The target is ribosome-binding factor A from unclassified Elusimicrobiota.

Target sequence: MQGYRRSVRVAELLQQEISKLMLEMQEKGGMGFITITGVKLSDDLQNARVFYSVIGSDDEIAQSHKILKESLSEIRHMVAIRLNLRRTPVINFEYDETPEKASRVFEILEKIKIEEPPAEETAPKEDAPEKK

Starting binder: DEDEERRYLRRLYYHILAAAIRRVDRKLVERALKKLQKLYLEEDNPEAVQNFQNYARQAQRLLRRRERERRRRRQ

Backbone model:
Amino acid sequence: MQGYRRSVRVAELLQQEISKLMLEMQEKGGMGFITITGVKLSDDLQNARVFYSVIGSDDEIAQSHKILKESLSEIRHMVAIRLNLRRTPVINFEYDETPEKASRVFEILEKIKIEEPPAEETAPKEDAPEKK
Amino acid sequence: DEDEERRYLRRLYYHILAAAIRRVDRKLVERALKKLQKLYLEEDNPEAVQNFQNYARQAQRLLRRRERERRRRRQ
């Protein structure tokens, strides 16, 4: 039997349900674009770490953090209903921001560019970046 | 394990997608979304595919908004 796979399977269901809820919440406006990048569920199924990122204006990012914090119990409740859980894990949202991952992402992007045939010319990005 | 690697790849491509949107890089957004969709199609989970398609539509809408904002600042 797959004891450790149960926590992984439930984590995938959590990610799907929470992502679905984020899309519904974003339709109300005022939030940034939220991506659930991963969920890690403890082996005893009592604690879920939900990693997310937000893209938007400074105001949208701040509002997104606030809304997630204020909606935590509602999100936990909806997850419990959808997954038919008798004991819902404690949900903790963690902002997914790592400089190492960003650097590694950039390296992979360069490799993908080389491996894919150029379908169209790459737009020249010759202007120097000058923004904050 | 294949399940762990698939989850790692999805997380990685979500990070690539976020970076592409921040850079307003349309071609990279399209590549990242295509890779993610392929991963979901391989999982034999129609609800996950539908959820991803809804997410992708909103990501493309955000990209278009950022492209408009970039044009206005140039003028």

Every structure and effect described here is a computed prediction, and none comes from a binding experiment.

With the starting binder as the reference, what does the mutation R7M do to a first-helix arginine that rests against target V8? It is predicted to be harmless but no help, so the reference stays. The binder shifts and methionine still meets V8, suggesting that this contact needs only a hydrocarbon chain.

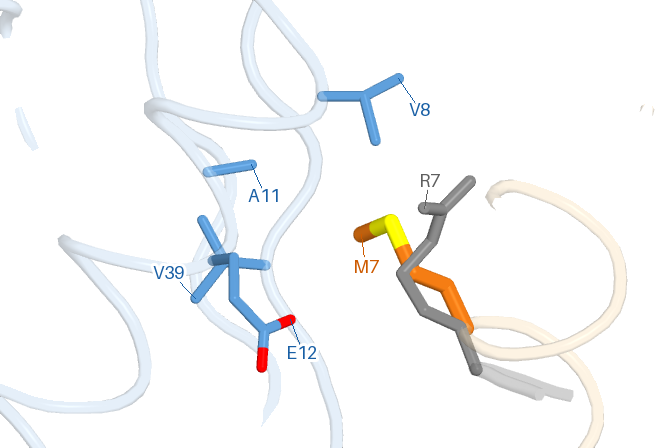
Binder R7M near target V8, E12 and V39, with the old side chain gray, the new one orange and target residues blue. Dashes in these pictures mark polar contacts in a single prediction; the text counts only contacts that most of the models share.

Further along that helix, Y14 lies over target T35 and T37. How does Y14H fare? Computed binding goes down sharply, and no reliable bound arrangement emerges. The smaller, more polar ring may cover these strand threonines poorly.

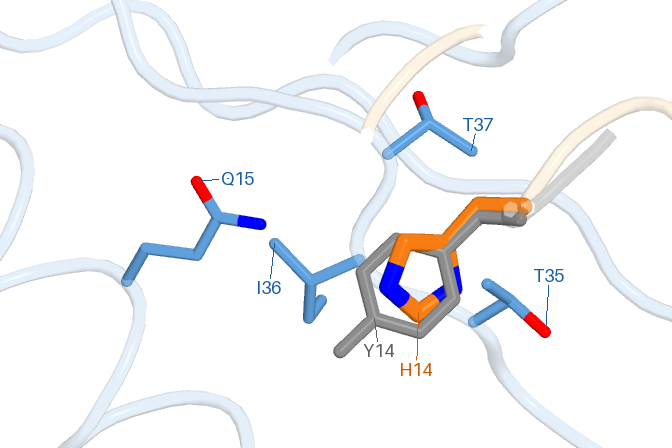
Binder Y14H with target T35, I36 and T37.

Binder R11 touches target T37 and forms a salt bridge with D96, but lies near the positive K101. What follows from R11E? The reversal is predicted to be harmful. The binder moves, and glutamate contacts target G38 and pairs with K40, apparently a poor exchange for the D96 bridge.

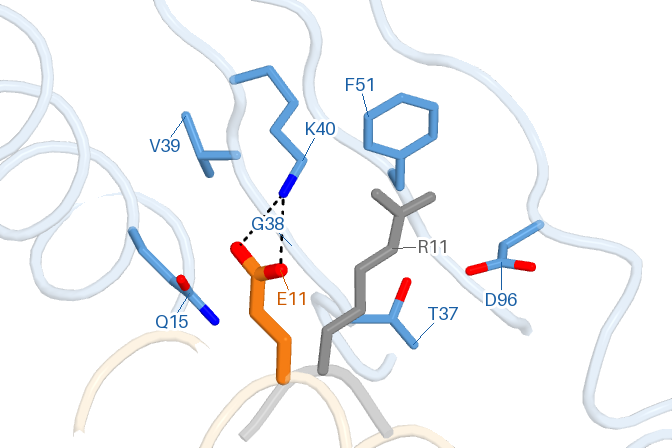
Binder R11E with target T37, G38, K40 and D96.

What about Y13I, at a first-helix tyrosine that only grazes target I112? Computed binding falls steeply, and the candidate cannot be placed with confidence. So faint a contact does not explain the loss, though the ring might support the binder's own fold.

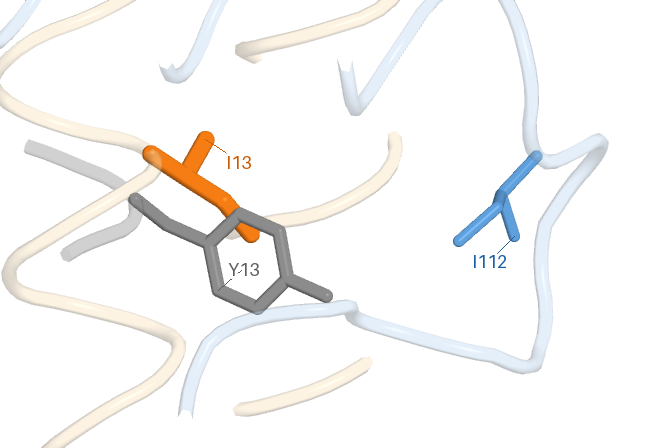
Binder Y13I beside target I112.

Binder R7 touches target V8, while R31, on the second helix, leans on target I112 and pairs with E116. What do R7N and R31L do together? Computed binding goes down. In a shifted complex, asparagine only brushes target V8 and E12, and leucine finds no lasting partner. Either loss could be responsible.

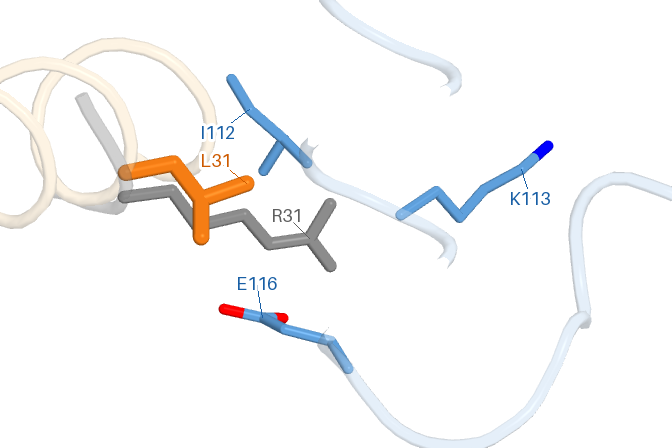
Binder R31L with target I112, K113 and E116.

How does R31S alone compare, replacing that same partner of target I112 and E116? It too is predicted to be harmful. The binder shifts and serine hydrogen-bonds to E116, which probably cannot replace arginine's charge and long packing surface.

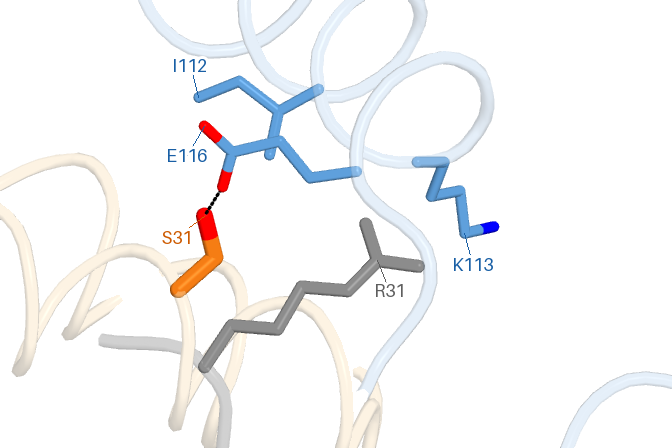
Binder R31S with target I112, K113 and E116.

On the binder's third helix, Q58 touches target L23 and R65 pairs with target E60. What comes of Q58F with R65H? Computed binding drops a long way, leaving no trustworthy model of the complex. Added bulk or a lost salt bridge might be the cause, but this candidate cannot separate them.

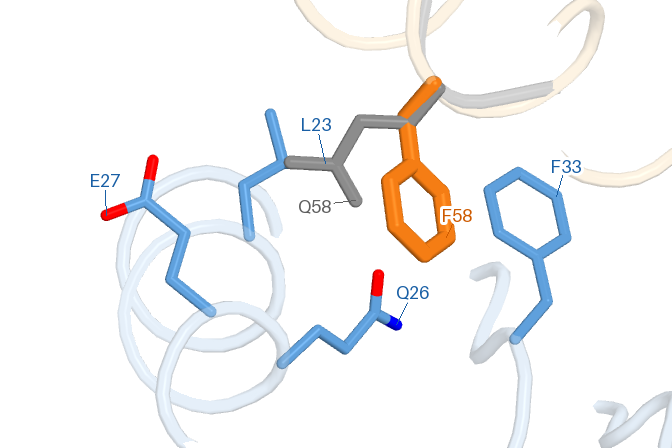
Binder Q58F, overlaid on the reference's pose, with target L23, E27 and F33.

In the same helix, N51 rests on target K20 and R66 skims target I55. What is the effect of N51Q plus R66I? The pair is predicted to be harmful. Glutamine keeps the K20 contact and hydrogen-bonds to the backbone of target Q16, while isoleucine still skims I55. These contacts leave the decline unexplained.

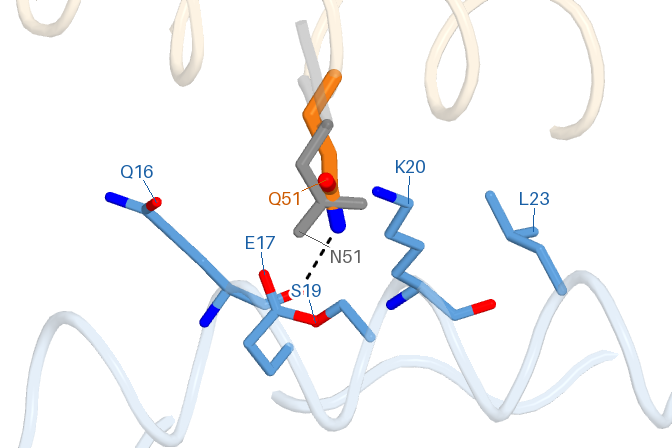
Binder N51Q with target Q16, E17 and K20.

At the binder's tip, D1 hydrogen-bonds to target Y4. What if D1S joins Q58S, which alters the contact with target L23? Computed binding goes down. The binder moves, with S1 lacking a stable partner and S58 meeting target F33. The shorter side chains may give up useful contacts at either site.

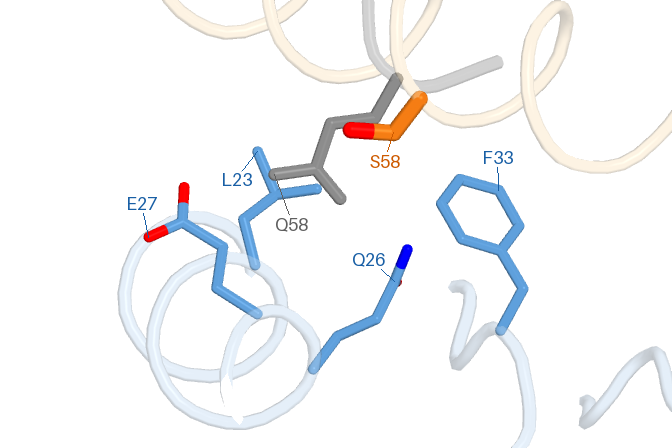
Binder Q58S with target L23 and F33.

What does N51Q do by itself, at the position against target K20? It is predicted to be very harmful, and the binder's placement becomes uncertain. The longer amide may fit poorly here. The earlier pairing lost less, hinting that R66I softened the effect.

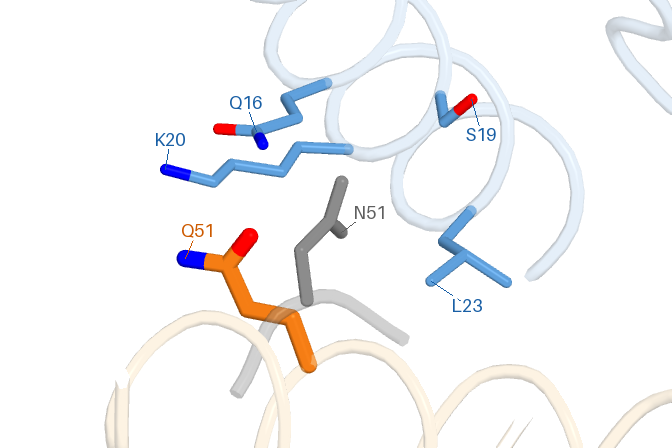
Binder N51Q with target Q16, S19, K20 and L23.

Early in the binder's first helix, D3 has no persistent contact with the target. How does D3I fare? Computed binding goes up greatly, and this candidate replaces the starting binder as the reference. Isoleucine only brushes target V8, but binder E4 now meets V8 and binder R7 hydrogen-bonds to the backbone of target V39. Trading a charge for a hydrophobic group may help this end of the helix settle.

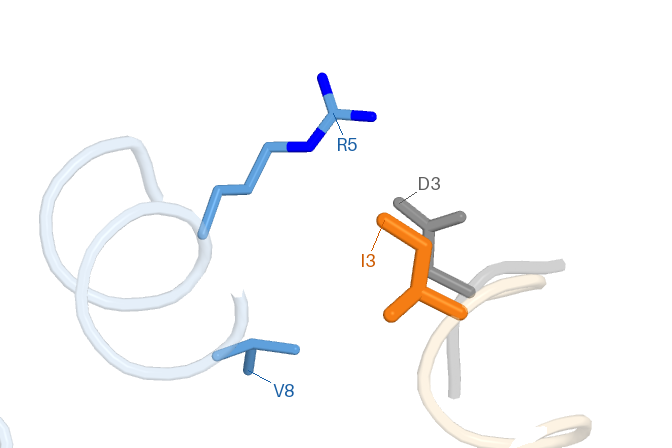
Binder D3I with target R5 and V8.

On the third helix, E47 pairs with target K20 but lies near the negative E17, and R66 grazes target I55. What do E47D and R66Y bring? Together they are predicted to be helpful, and both join D3I in the reference. Aspartate makes no lasting contact, tyrosine settles against I55, and binder I3 now reaches target Y4. Better packing, less repulsion or both could account for the gain.

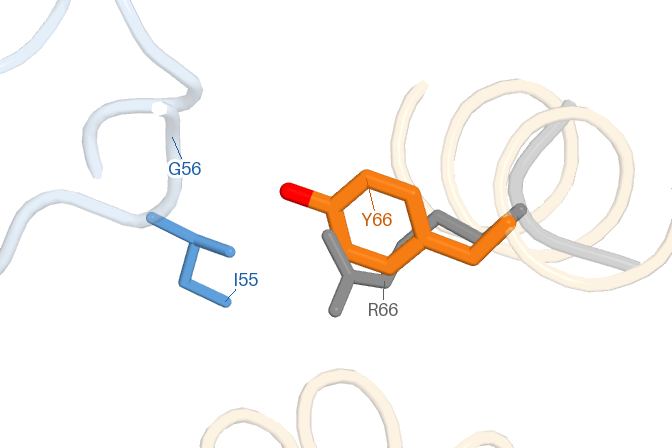
Binder R66Y with target I55 and G56.

Binder R10, in the first helix, forms a salt bridge with target E12 and a hydrogen bond with Q15. What happens with R10H? Computed binding goes down. Histidine holds neither partner, the binder shifts, and its R7 also loses E12. Arginine's reach and charge seem to matter here.

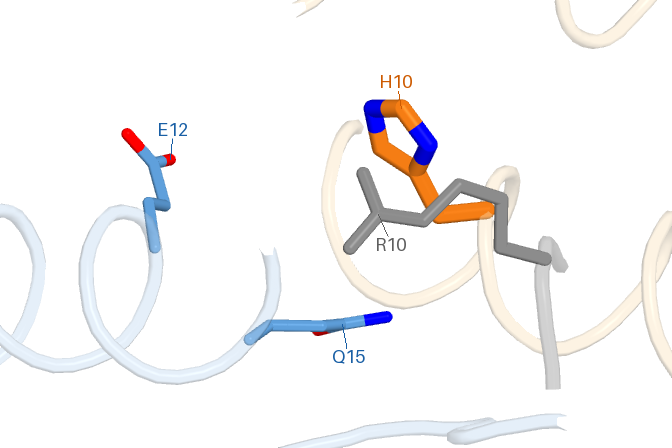
Binder R10H with target E12 and Q15.

From the third helix, Y55 nestles against target L23, F33 and T35 and hydrogen-bonds to T35. What does Y55Q do? It is predicted to be strongly harmful. The binder moves and glutamine retains only L23, suggesting that this patch needs tyrosine's broad ring and perhaps its hydroxyl.

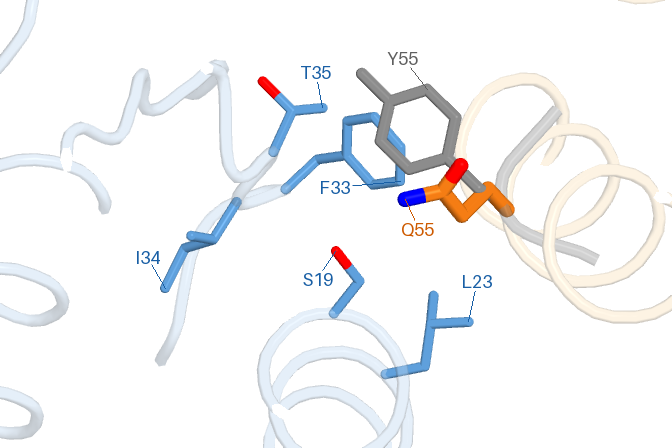
Binder Y55Q with target L23, F33 and T35.

Binder I21, in the first helix, touches target I55, and binder N51 touches target K20. How do I21V and N51T fare together? Computed binding goes down markedly. Both new residues keep their partners, although contacts with target V8, R104 and L109 disappear elsewhere. Subtle packing changes may spread through the binder, but neither mutation can be singled out.

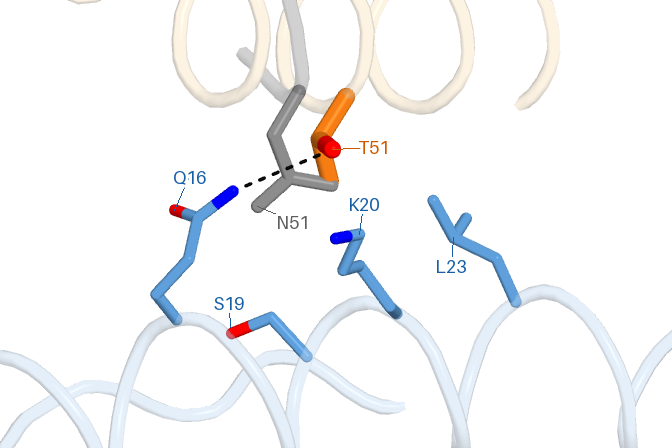
Binder N51T with target Q16, S19 and K20.

On the third helix, Q58 lies against target L23 and F33, and L62 against F33 and I55. What about Q58H with L62F? Computed binding is essentially unchanged, and the reference stays. Both keep their partners, with histidine adding a hydrogen bond to target E27 and phenylalanine reaching target G32. The shifted binder loses target R104 and L109, possibly cancelling those gains.

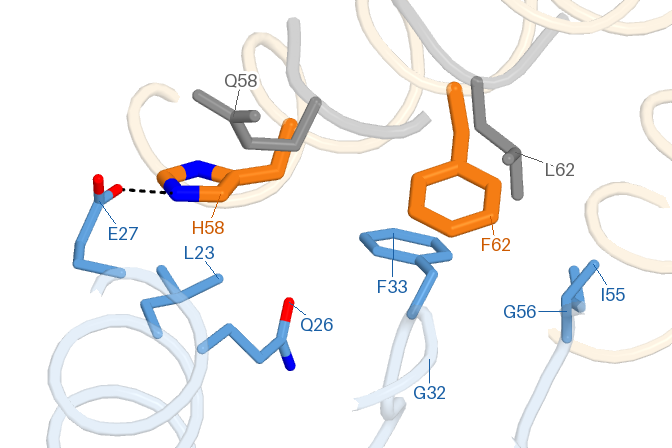
Binder Q58H and L62F with target L23, E27, G32, F33 and I55.

What does I21E do to the binder isoleucine resting on target I55? The mutation is predicted to be very harmful. Glutamate leaves I55 to touch target F33 and hydrogen-bond to T35, and as the binder moves, its R7 loses target E12 and V39. A charge is probably costly in this largely hydrophobic patch.

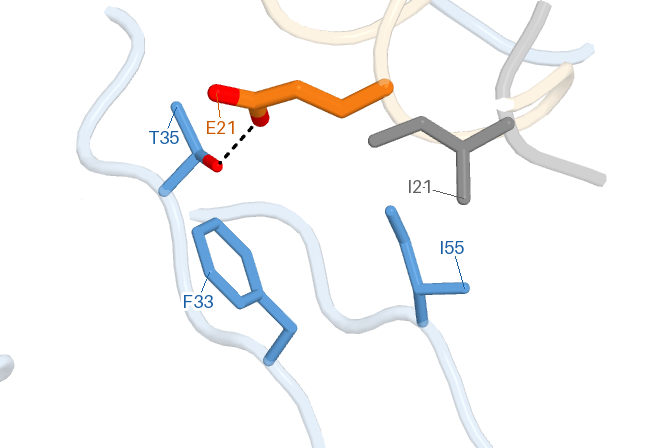
Binder I21E with target F33, T35 and I55.

The best design overall carries D3I, E47D and R66Y. Its interface is confidently modelled, and its computed binding is far above that of the starting binder.

Final binder: DEIEERRYLRRLYYHILAAAIRRVDRKLVERALKKLQKLYLEEDNPDAVQNFQNYARQAQRLLRRYERERRRRRQ

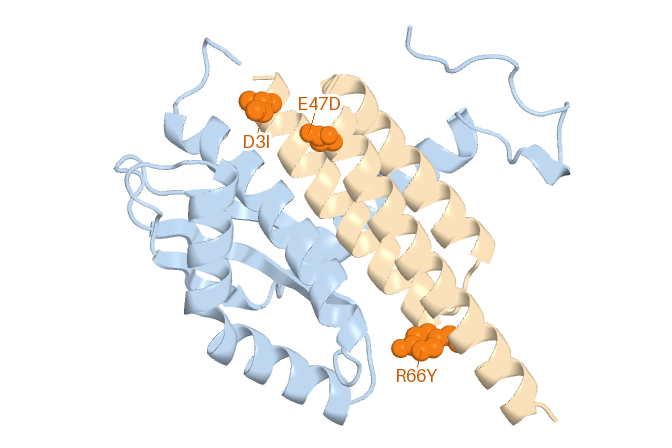
The final complex, with the target pale blue, the binder pale orange and the side chains of D3I, E47D and R66Y as orange spheres.

For this target, the predictions favor aromatic and hydrophobic cover over L23, F33, T35, T37 and I55. On the binder, that means tyrosines at 14 and 55 and isoleucine at 21. They also favor long, positive side chains at binder positions 10, 11 and 31. R10 and R11 pair with target E12 and D96, while R31 pairs with target E116 at the start and rests on K113 in the final model. At the edges, they prefer isoleucine to aspartate at binder position 3, near target Y4 and V8, and favor binder D47 and Y66 as a pair.

The predictions argue against acids at binder positions 11 and 21, and against shrinking the central tyrosines or those arginines. Binder Y13 and N51 also appear worth keeping, although their contacts do not show why. A new hydrogen bond or salt bridge is no guarantee of better computed binding, especially when the binder shifts and gives up contacts elsewhere.